# Mutating an antibody Fv against a TlpA family disulfide reductase

A protein surface that mixes exposed aromatic rings, charged side chains and open loop backbone poses a double problem. A binder must cover the nonpolar patches while supplying a partner for each polar group it takes away from water. Here that surface belongs to a TlpA family protein disulfide reductase from a Verrucomicrobiota bacterium, and the binder is an antibody Fv.

Target sequence: MQLLFMKTTLRWLLPISAAALTGLVIASTTKNSERPDRGSPPTQAPPWEMRDVEGKLLKSPDLKGKVVILDFWATWCGPCRLEIPDLVKLHKQYRSQGLVVIGASLDDGSAVVKSFMKQFNIGYPVAMADEKIQRAFGGIEAIPTTYIIDREGGIVHKHVGYTDRAQFEREIRPLLKP

Starting Fv: VH: EVQLQESGPSLVKPSQTLSLTCSVTGDSVRRGFRSWIRKFPGNKLEYMGYINPYGRTKYHPSLKSRISITRDTSKNQYYLQLNSVTTEDTATYYCASDDEEVWGAGTTVTVSS VL: DIVLTQSPATLSVTPGDSVSLSCRASQSVGHQLHWYQQKSHESPRLLIKYYKHLNSGIPSRFSGSGSGTDFTLSINSVETEDFGMYFCQQFSGSSNTFGGGTKLEIK

Modelled complex:
Amino acid sequence: MQLLFMKTTLRWLLPISAAALTGLVIASTTKNSERPDRGSPPTQAPPWEMRDVEGKLLKSPDLKGKVVILDFWATWCGPCRLEIPDLVKLHKQYRSQGLVVIGASLDDGSAVVKSFMKQFNIGYPVAMADEKIQRAFGGIEAIPTTYIIDREGGIVHKHVGYTDRAQFEREIRPLLKP
Amino acid sequence: EVQLQESGPSLVKPSQTLSLTCSVTGDSVRRGFRSWIRKFPGNKLEYMGYINPYGRTKYHPSLKSRISITRDTSKNQYYLQLNSVTTEDTATYYCASDDEEVWGAGTTVTVSS
Amino acid sequence: DIVLTQSPATLSVTPGDSVSLSCRASQSVGHQLHWYQQKSHESPRLLIKYYKHLNSGIPSRFSGSGSGTDFTLSINSVETEDFGMYFCQQFSGSSNTFGGGTKLEIK
Repeated sequence: MQLLFMKTTLRWLLPISAAALTGLVIASTTKNSERPDRGSPPTQAPPWEMRDVEGKLLKSPDLKGKVVILDFWATWCGPCRLEIPDLVKLHKQYRSQGLVVIGASLDDGSAVVKSFMKQFNIGYPVAMADEKIQRAFGGIEAIPTTYIIDREGGIVHKHVGYTDRAQFEREIRPLLKP
Repeated sequence: EVQLQESGPSLVKPSQTLSLTCSVTGDSVRRGFRSWIRKFPGNKLEYMGYINPYGRTKYHPSLKSRISITRDTSKNQYYLQLNSVTTEDTATYYCASDDEEVWGAGTTVTVSS
Repeated sequence: DIVLTQSPATLSVTPGDSVSLSCRASQSVGHQLHWYQQKSHESPRLLIKYYKHLNSGIPSRFSGSGSGTDFTLSINSVETEDFGMYFCQQFSGSSNTFGGGTKLEIK
């Protein structure tokens, strides 16, 4: 099985035709700018709140100053399960440098998530992702979906599907330096 | 141990509907992704589509207008329905689950008048 | 659709040889690639998942490497039971396709 599709029924067979016909494409006319590759400031992650599996409130403003790996997942998701040991290791290795890993579970109830966390020795926070946070992030159409968020709350990377430890590490290390 | 077994007709006439059943043992049909894959003469494999734990489906673009994947949790089965078949649909059909870690034995379907 | 090109189409070897099978994608598939073995009259058998992870019960002489567009299945010291067809499968984004296969046969 490939990417796991959850709440939204977005069809991956999206026809290419509709977007190409809009007059909005006119805005793509070239402008002579002096260094077009100087990256824009990262898009800011939307504000969110979630309750963890024990009922404790997690709020995105409280994470300012931390590098965050926000992982949308579920206990039945094969590629999610394959990533989790690496996320556990990254959390342990980089926590003292300001990394926070947060699991946002799309499971229907917290009991199965708690059992899974014990089985997989998940030591990072895991919370229940409701429809509100999923809509805030534009709809979660496949899992795992993982956001890398810098200390200022900017989304620097987004991954849809399995991503290995080496890739996550390459992305977070530059963000962790003081 | 999860096991999958396909069942259904071995011969279907053109323009008819092909209906196959996958019987699941050792796990609930609701757990994980349940898919259908077919192998054409000449060893070409095609991923046809899946049904996920919440009952949502996704289909190969070329099949979208004529394919349906459904399930029945009380029988622990899931199904393939392919409408308006032609001789080009002659293939061995497999059901598979959970990142295609488990495959059924396959059932060969010939579409011929 | 993302095309997977497997090469060579046929690879003739003697038991004990070490071999590498190639799968090239027409565009990046990230890490979303599986390898299968299929012997005559059998179902495909998943060998390697997510480009490098050995599936449970698969001998350690099998390994996978690569990423993006270029992937390799390696068999260290081929055994007689290893002869058969090998397929790669990608499932990046909304695309899900298989390669045309490589036949591994005895020389």

All structures and outcomes here come from prediction, with nothing measured at the bench. Numbering runs sequentially along each chain rather than following an antibody convention. Binder residues are marked heavy or light, and unmarked residues belong to the target.

In the starting model, light H31, Q32, Y50 and H53 gather around Y162, while light H31, Y51 and K52 make polar contacts with D164. Heavy P53 and Y54 rest on W76, and heavy F33 and Y50 meet the target's N-terminus. This design is the first lead, and each mutant is built from, and compared with, the current lead.

Mutant 1. Heavy Y59->H, light Y50->R and light G93->N together are predicted to impair binding severely. In the lead, light Y50 in CDR-L2 lies against P79, L82 and Y162, while the other two positions contribute little direct contact. The mutant has no reliable docked arrangement. A charged arginine plausibly suits this nonpolar patch poorly, although the mutations cannot be judged separately.

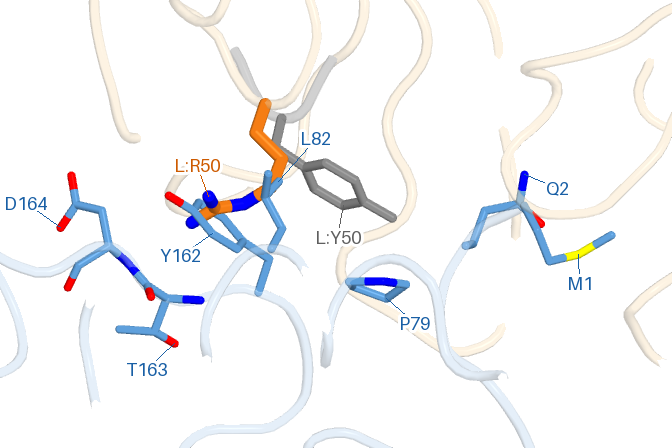
Light Y50->R overlaid on the lead's pose near P79, L82 and Y162, with the old side chain gray, the new one orange and target residues blue. Dashes in these pictures mark polar contacts in a single prediction; only those that persist from model to model count as bonds in the text.

Mutant 2. With heavy R56->W, Y59->I and E100->D, the Fv is expected to be a weaker binder. None of the original residues holds a steady contact. The new tryptophan in CDR-H2 reaches E141, the pose shifts, and heavy D98 forms a backbone hydrogen bond with M1. These added contacts do not explain the decline.

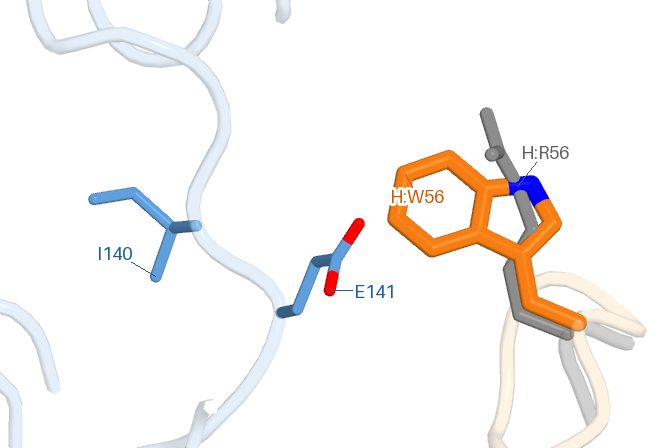
Heavy R56->W beside I140 and E141, with the old binder overlaid on the new pose.

Mutant 3. Heavy R30->S, heavy F33->L and light F91->L leave predicted binding essentially unchanged. In CDR-H1, the phenylalanine touches M1, whereas the leucine meets W76 in a shifted pose that also brings heavy Y54 against D108. The other two positions stay off the target. One nonpolar contact appears to substitute for another.

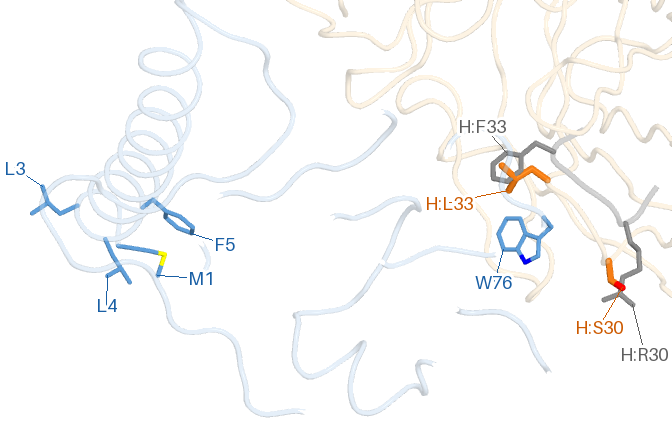
Heavy F33->L and R30->S, shown with M1, L3, L4, F5 and W76.

Mutant 4. The calculation is indifferent to heavy F33->Q combined with light H31->L. In a different pose, the glutamine trades the M1 contact for packing on L4 and a hydrogen bond to its backbone. The leucine in CDR-L1 still covers Y162 and D164 but cannot hydrogen-bond to D164 as histidine does. That bond may be dispensable, or its loss may be offset.

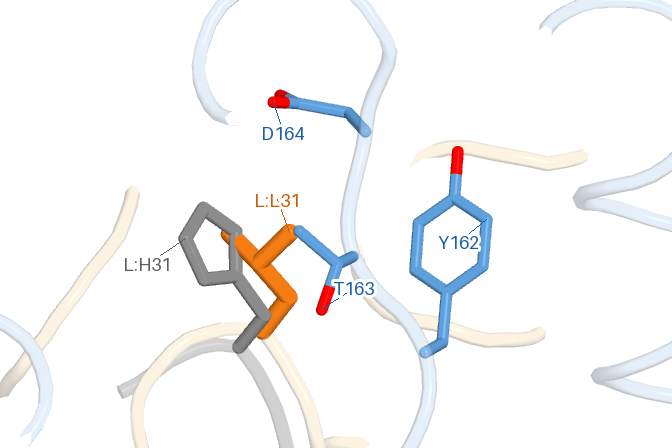
Light H31->L beside Y162, T163 and D164, with the old binder overlaid on the new pose.

Mutant 5. Heavy Y59->I, heavy D98->G and light Y50->D are strongly disfavored by the calculation. Of the replaced residues, only light Y50 has steady contacts, and no dependable pose emerges for the mutant. Aspartate is short and charged, so it probably cannot cover P79, L82 and Y162. Glycine might also loosen CDR-H3.

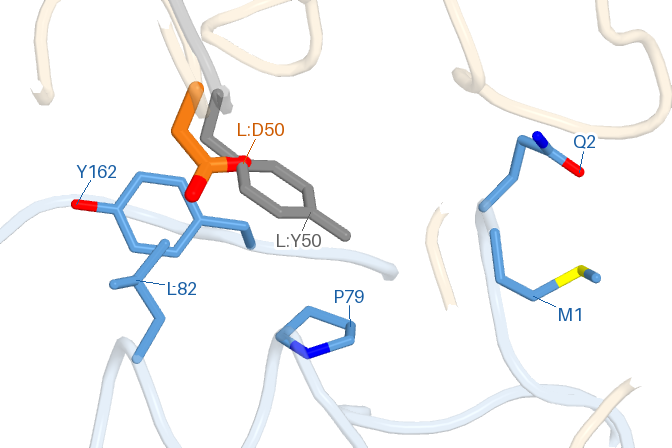
Light Y50->D overlaid on the lead's pose near P79, L82 and Y162.

Mutant 6. Heavy Y54->F, heavy R56->G and light F91->R are predicted to impair binding. Heavy Y54 in CDR-H2 lies on W76 in the lead, and the other two lack stable contacts. Phenylalanine keeps the ring, yet the complex is not confidently placed. The lost hydroxyl, a more flexible loop or the new charge in CDR-L3 could each contribute.

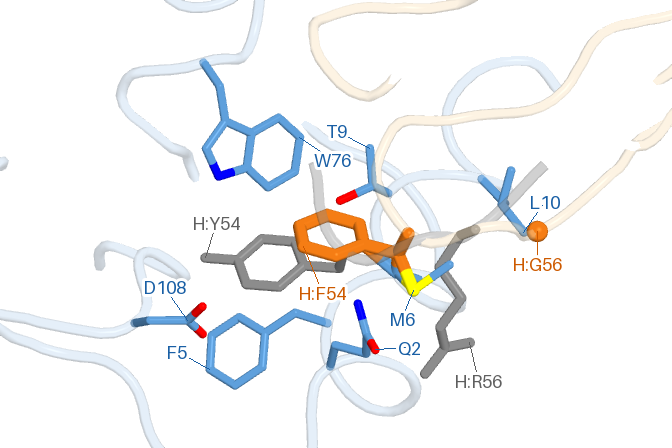
Heavy Y54->F and R56->G, shown with W76, D108 and residues near the target's N-terminus.

Mutant 7. Heavy D98->E, light F91->L and light N96->Y yield what is expected to be a stronger binder. These CDR-H3 and CDR-L3 positions make no steady target contact before or after, so direct contacts do not explain the gain. The Fv adopts a different pose, perhaps because the loops pack differently against each other. All three mutations pass into the current lead.

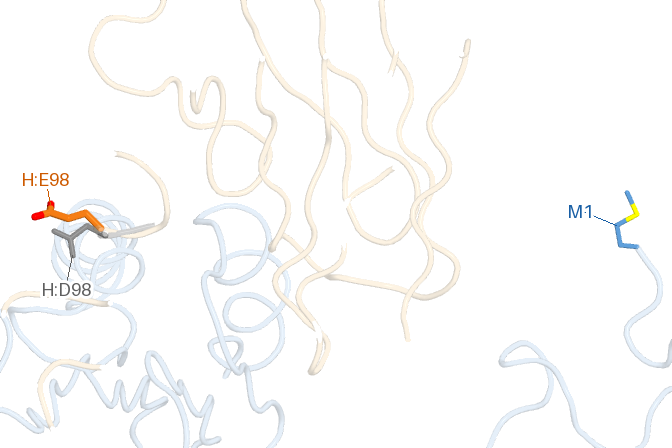
Heavy D98->E, shown with M1.

Mutant 8. Heavy F33->Q, G55->L and E101->Y are favored by the calculation. Heavy F33, which by now rests on W76, gives way to a glutamine that only grazes it, and the leucine stays off the target. In CDR-H3, the tyrosine lies on G78, where the glutamate had no contact. As the pose shifts, heavy D99 meets W76, hydrogen-bonds to the G78 backbone and uses its own backbone to bond with R81. Glycine leaves a helix surface open to a flat ring, so the closer fit of CDR-H3 is a plausible source of the gain. The whole set is carried forward.

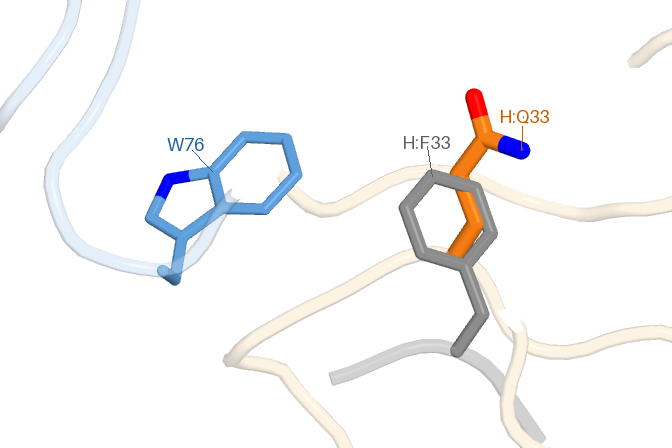
Heavy F33->Q beside W76.

Mutant 9. Light Q32->Y with light Y50->F is expected to give a much weaker binder. In the lead, light Q32 in CDR-L1 fits against G161 and Y162 and hydrogen-bonds to the Y162 backbone. The mutant has no trustworthy pose. Tyrosine may be too bulky to reproduce that bond, though the hydroxyl removed from light Y50 could also matter.

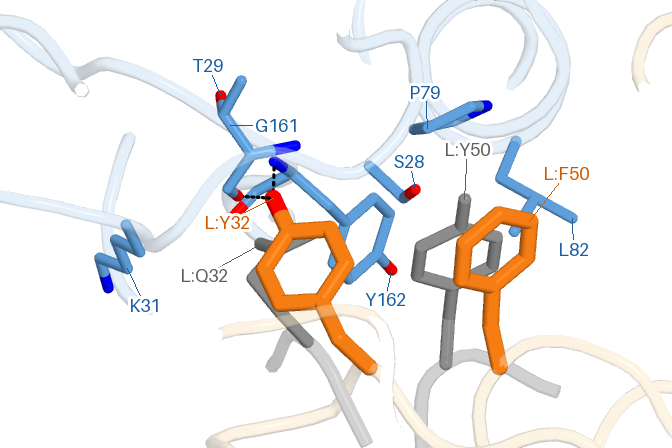
Light Q32->Y and Y50->F, shown with P79, L82, G161 and Y162.

Mutant 10. For heavy Y50->F, Y54->F and D99->N, predicted binding is greatly impaired. Heavy position 50 is out of contact in both designs. Heavy F54 leaves W76 and loses the tyrosine's hydrogen bond to the L106 backbone, lying instead against L106 and E141 through I143. Heavy N99 keeps the R81 bond but loses the contacts with W76, C77 and G78. In the shifted pose, heavy N52 bonds to the E141 backbone and light Q32 leaves G161. The new contacts apparently cannot make up for those lost.

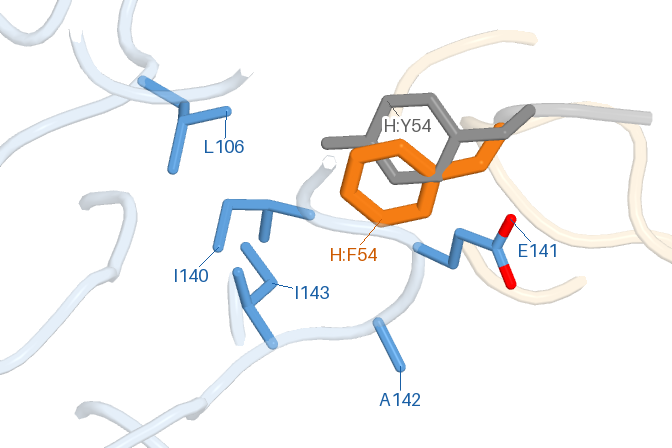
Heavy Y54->F near L106 and I140 through I143, with the old binder overlaid on the new pose.

Mutant 11. The calculation strongly disfavors heavy P53->R, heavy Y101->L and light H31->R. The original residues cover W76, G78 and the Y162, D164 and Q167 patch, respectively, and the mutant's placement is uncertain. Arginine could in principle pair with D164, but disturbing so much of the interface at once probably outweighs any such benefit.

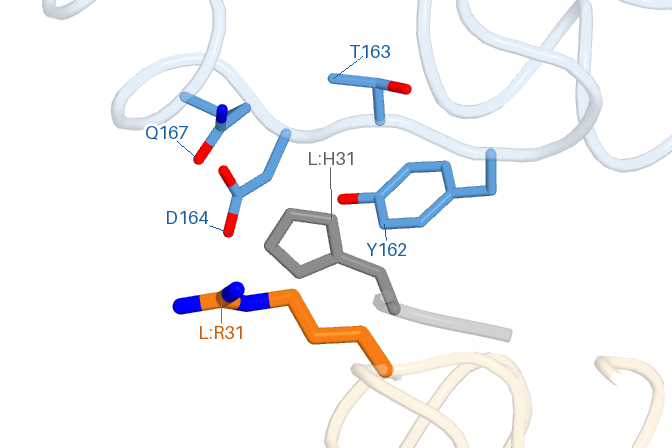
Light H31->R, shown with Y162, T163, D164 and Q167.

Mutant 12. Heavy G32->N, light H31->Q and light Q32->E are predicted to impair binding sharply. In the lead, heavy G32 brushes W76, while the light pair hydrogen-bonds to D164 and the Y162 backbone. No convincing pose is found for the mutant. Glutamate lacks glutamine's hydrogen-bond donor and brings negative charge toward D164, which may be part of the cause.

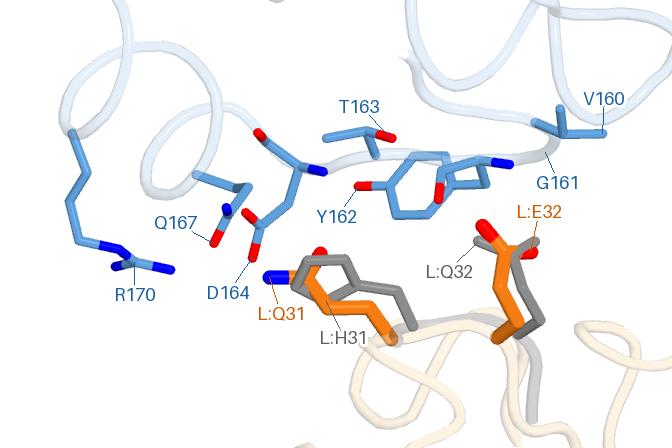
Light Q32->E and H31->Q overlaid on the lead's pose near G161, Y162, D164 and Q167.

Mutant 13. Heavy Y54->N and D99->T are predicted to improve binding. The asparagine gives up the tyrosine's packing on W76 but preserves the bond to the L106 backbone, and heavy N52 meets W76 as the pose shifts. The threonine also lies on W76 and bonds to its backbone, replacing the aspartate's bonds to G78 and R81. Comparison with mutant 10 suggests that reaching the target backbone matters more at these positions than retaining a ring or a charge. This mutant becomes the current lead.

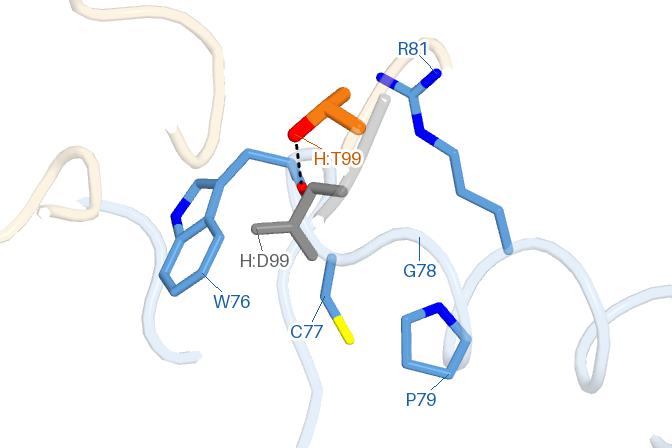
Heavy D99->T beside W76, C77, G78, P79 and R81.

Mutant 14. With heavy G32->L, light Y51->A and light G93->S, a far weaker binder is expected. The leucine presses on W76, which glycine only brushes, while alanine in CDR-L2 loses the tyrosine's hydrogen bond to D164. Light position 93 remains out of contact, and the Fv docks differently. Either the lost bond or crowding in CDR-H1 could be responsible.

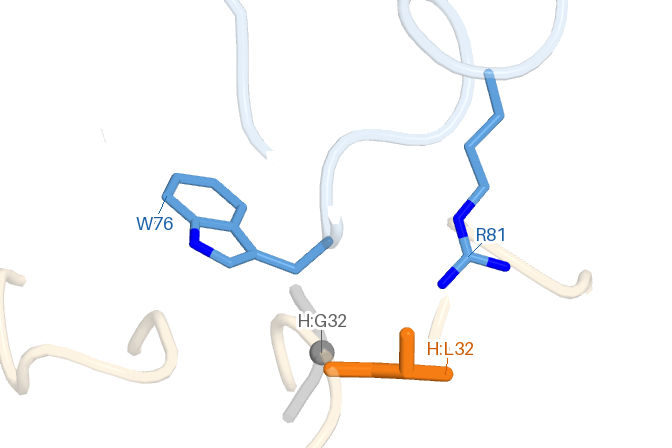
Heavy G32->L, shown with W76 and R81.

The best design overall is mutant 13, which has a confidently modelled interface and is predicted to bind far better than the starting Fv. It carries heavy F33->Q, Y54->N, G55->L, D98->E, D99->T and E101->Y, with light F91->L and N96->Y.

Final Fv: VH: EVQLQESGPSLVKPSQTLSLTCSVTGDSVRRGQRSWIRKFPGNKLEYMGYINPNLRTKYHPSLKSRISITRDTSKNQYYLQLNSVTTEDTATYYCASETEYVWGAGTTVTVSS VL: DIVLTQSPATLSVTPGDSVSLSCRASQSVGHQLHWYQQKSHESPRLLIKYYKHLNSGIPSRFSGSGSGTDFTLSINSVETEDFGMYFCQQLSGSSYTFGGGTKLEIK

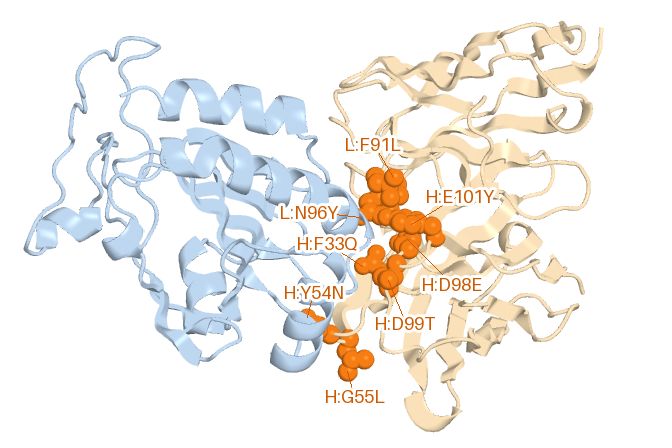
The final complex, with the target pale blue, the binder pale orange and side chains that differ from the start as orange spheres.

The predictions favor a binder that holds two neighboring patches. Around Y162, they favor aromatic cover from light Y50 and H53, which also reaches P79 and L82, along with a neutral amide at light 32 for the Y162 backbone. Light H31 adds packing, and light Y51 supplies a hydroxyl for D164.

Around W76, they favor compact side chains, heavy N52, P53 and T99, with the flat ring of heavy Y101 over G78. Heavy N54, R56 and T99 provide hydrogen bonds to the backbone of L106, I140 and W76, respectively.

The changes to avoid are those found in disfavored mutants: charge at light 50, replacement of light Q32 or Y51, phenylalanine at heavy 54, and larger residues at heavy 32 or 53. Every mutant combines several mutations, so these preferences remain inferences about individual positions.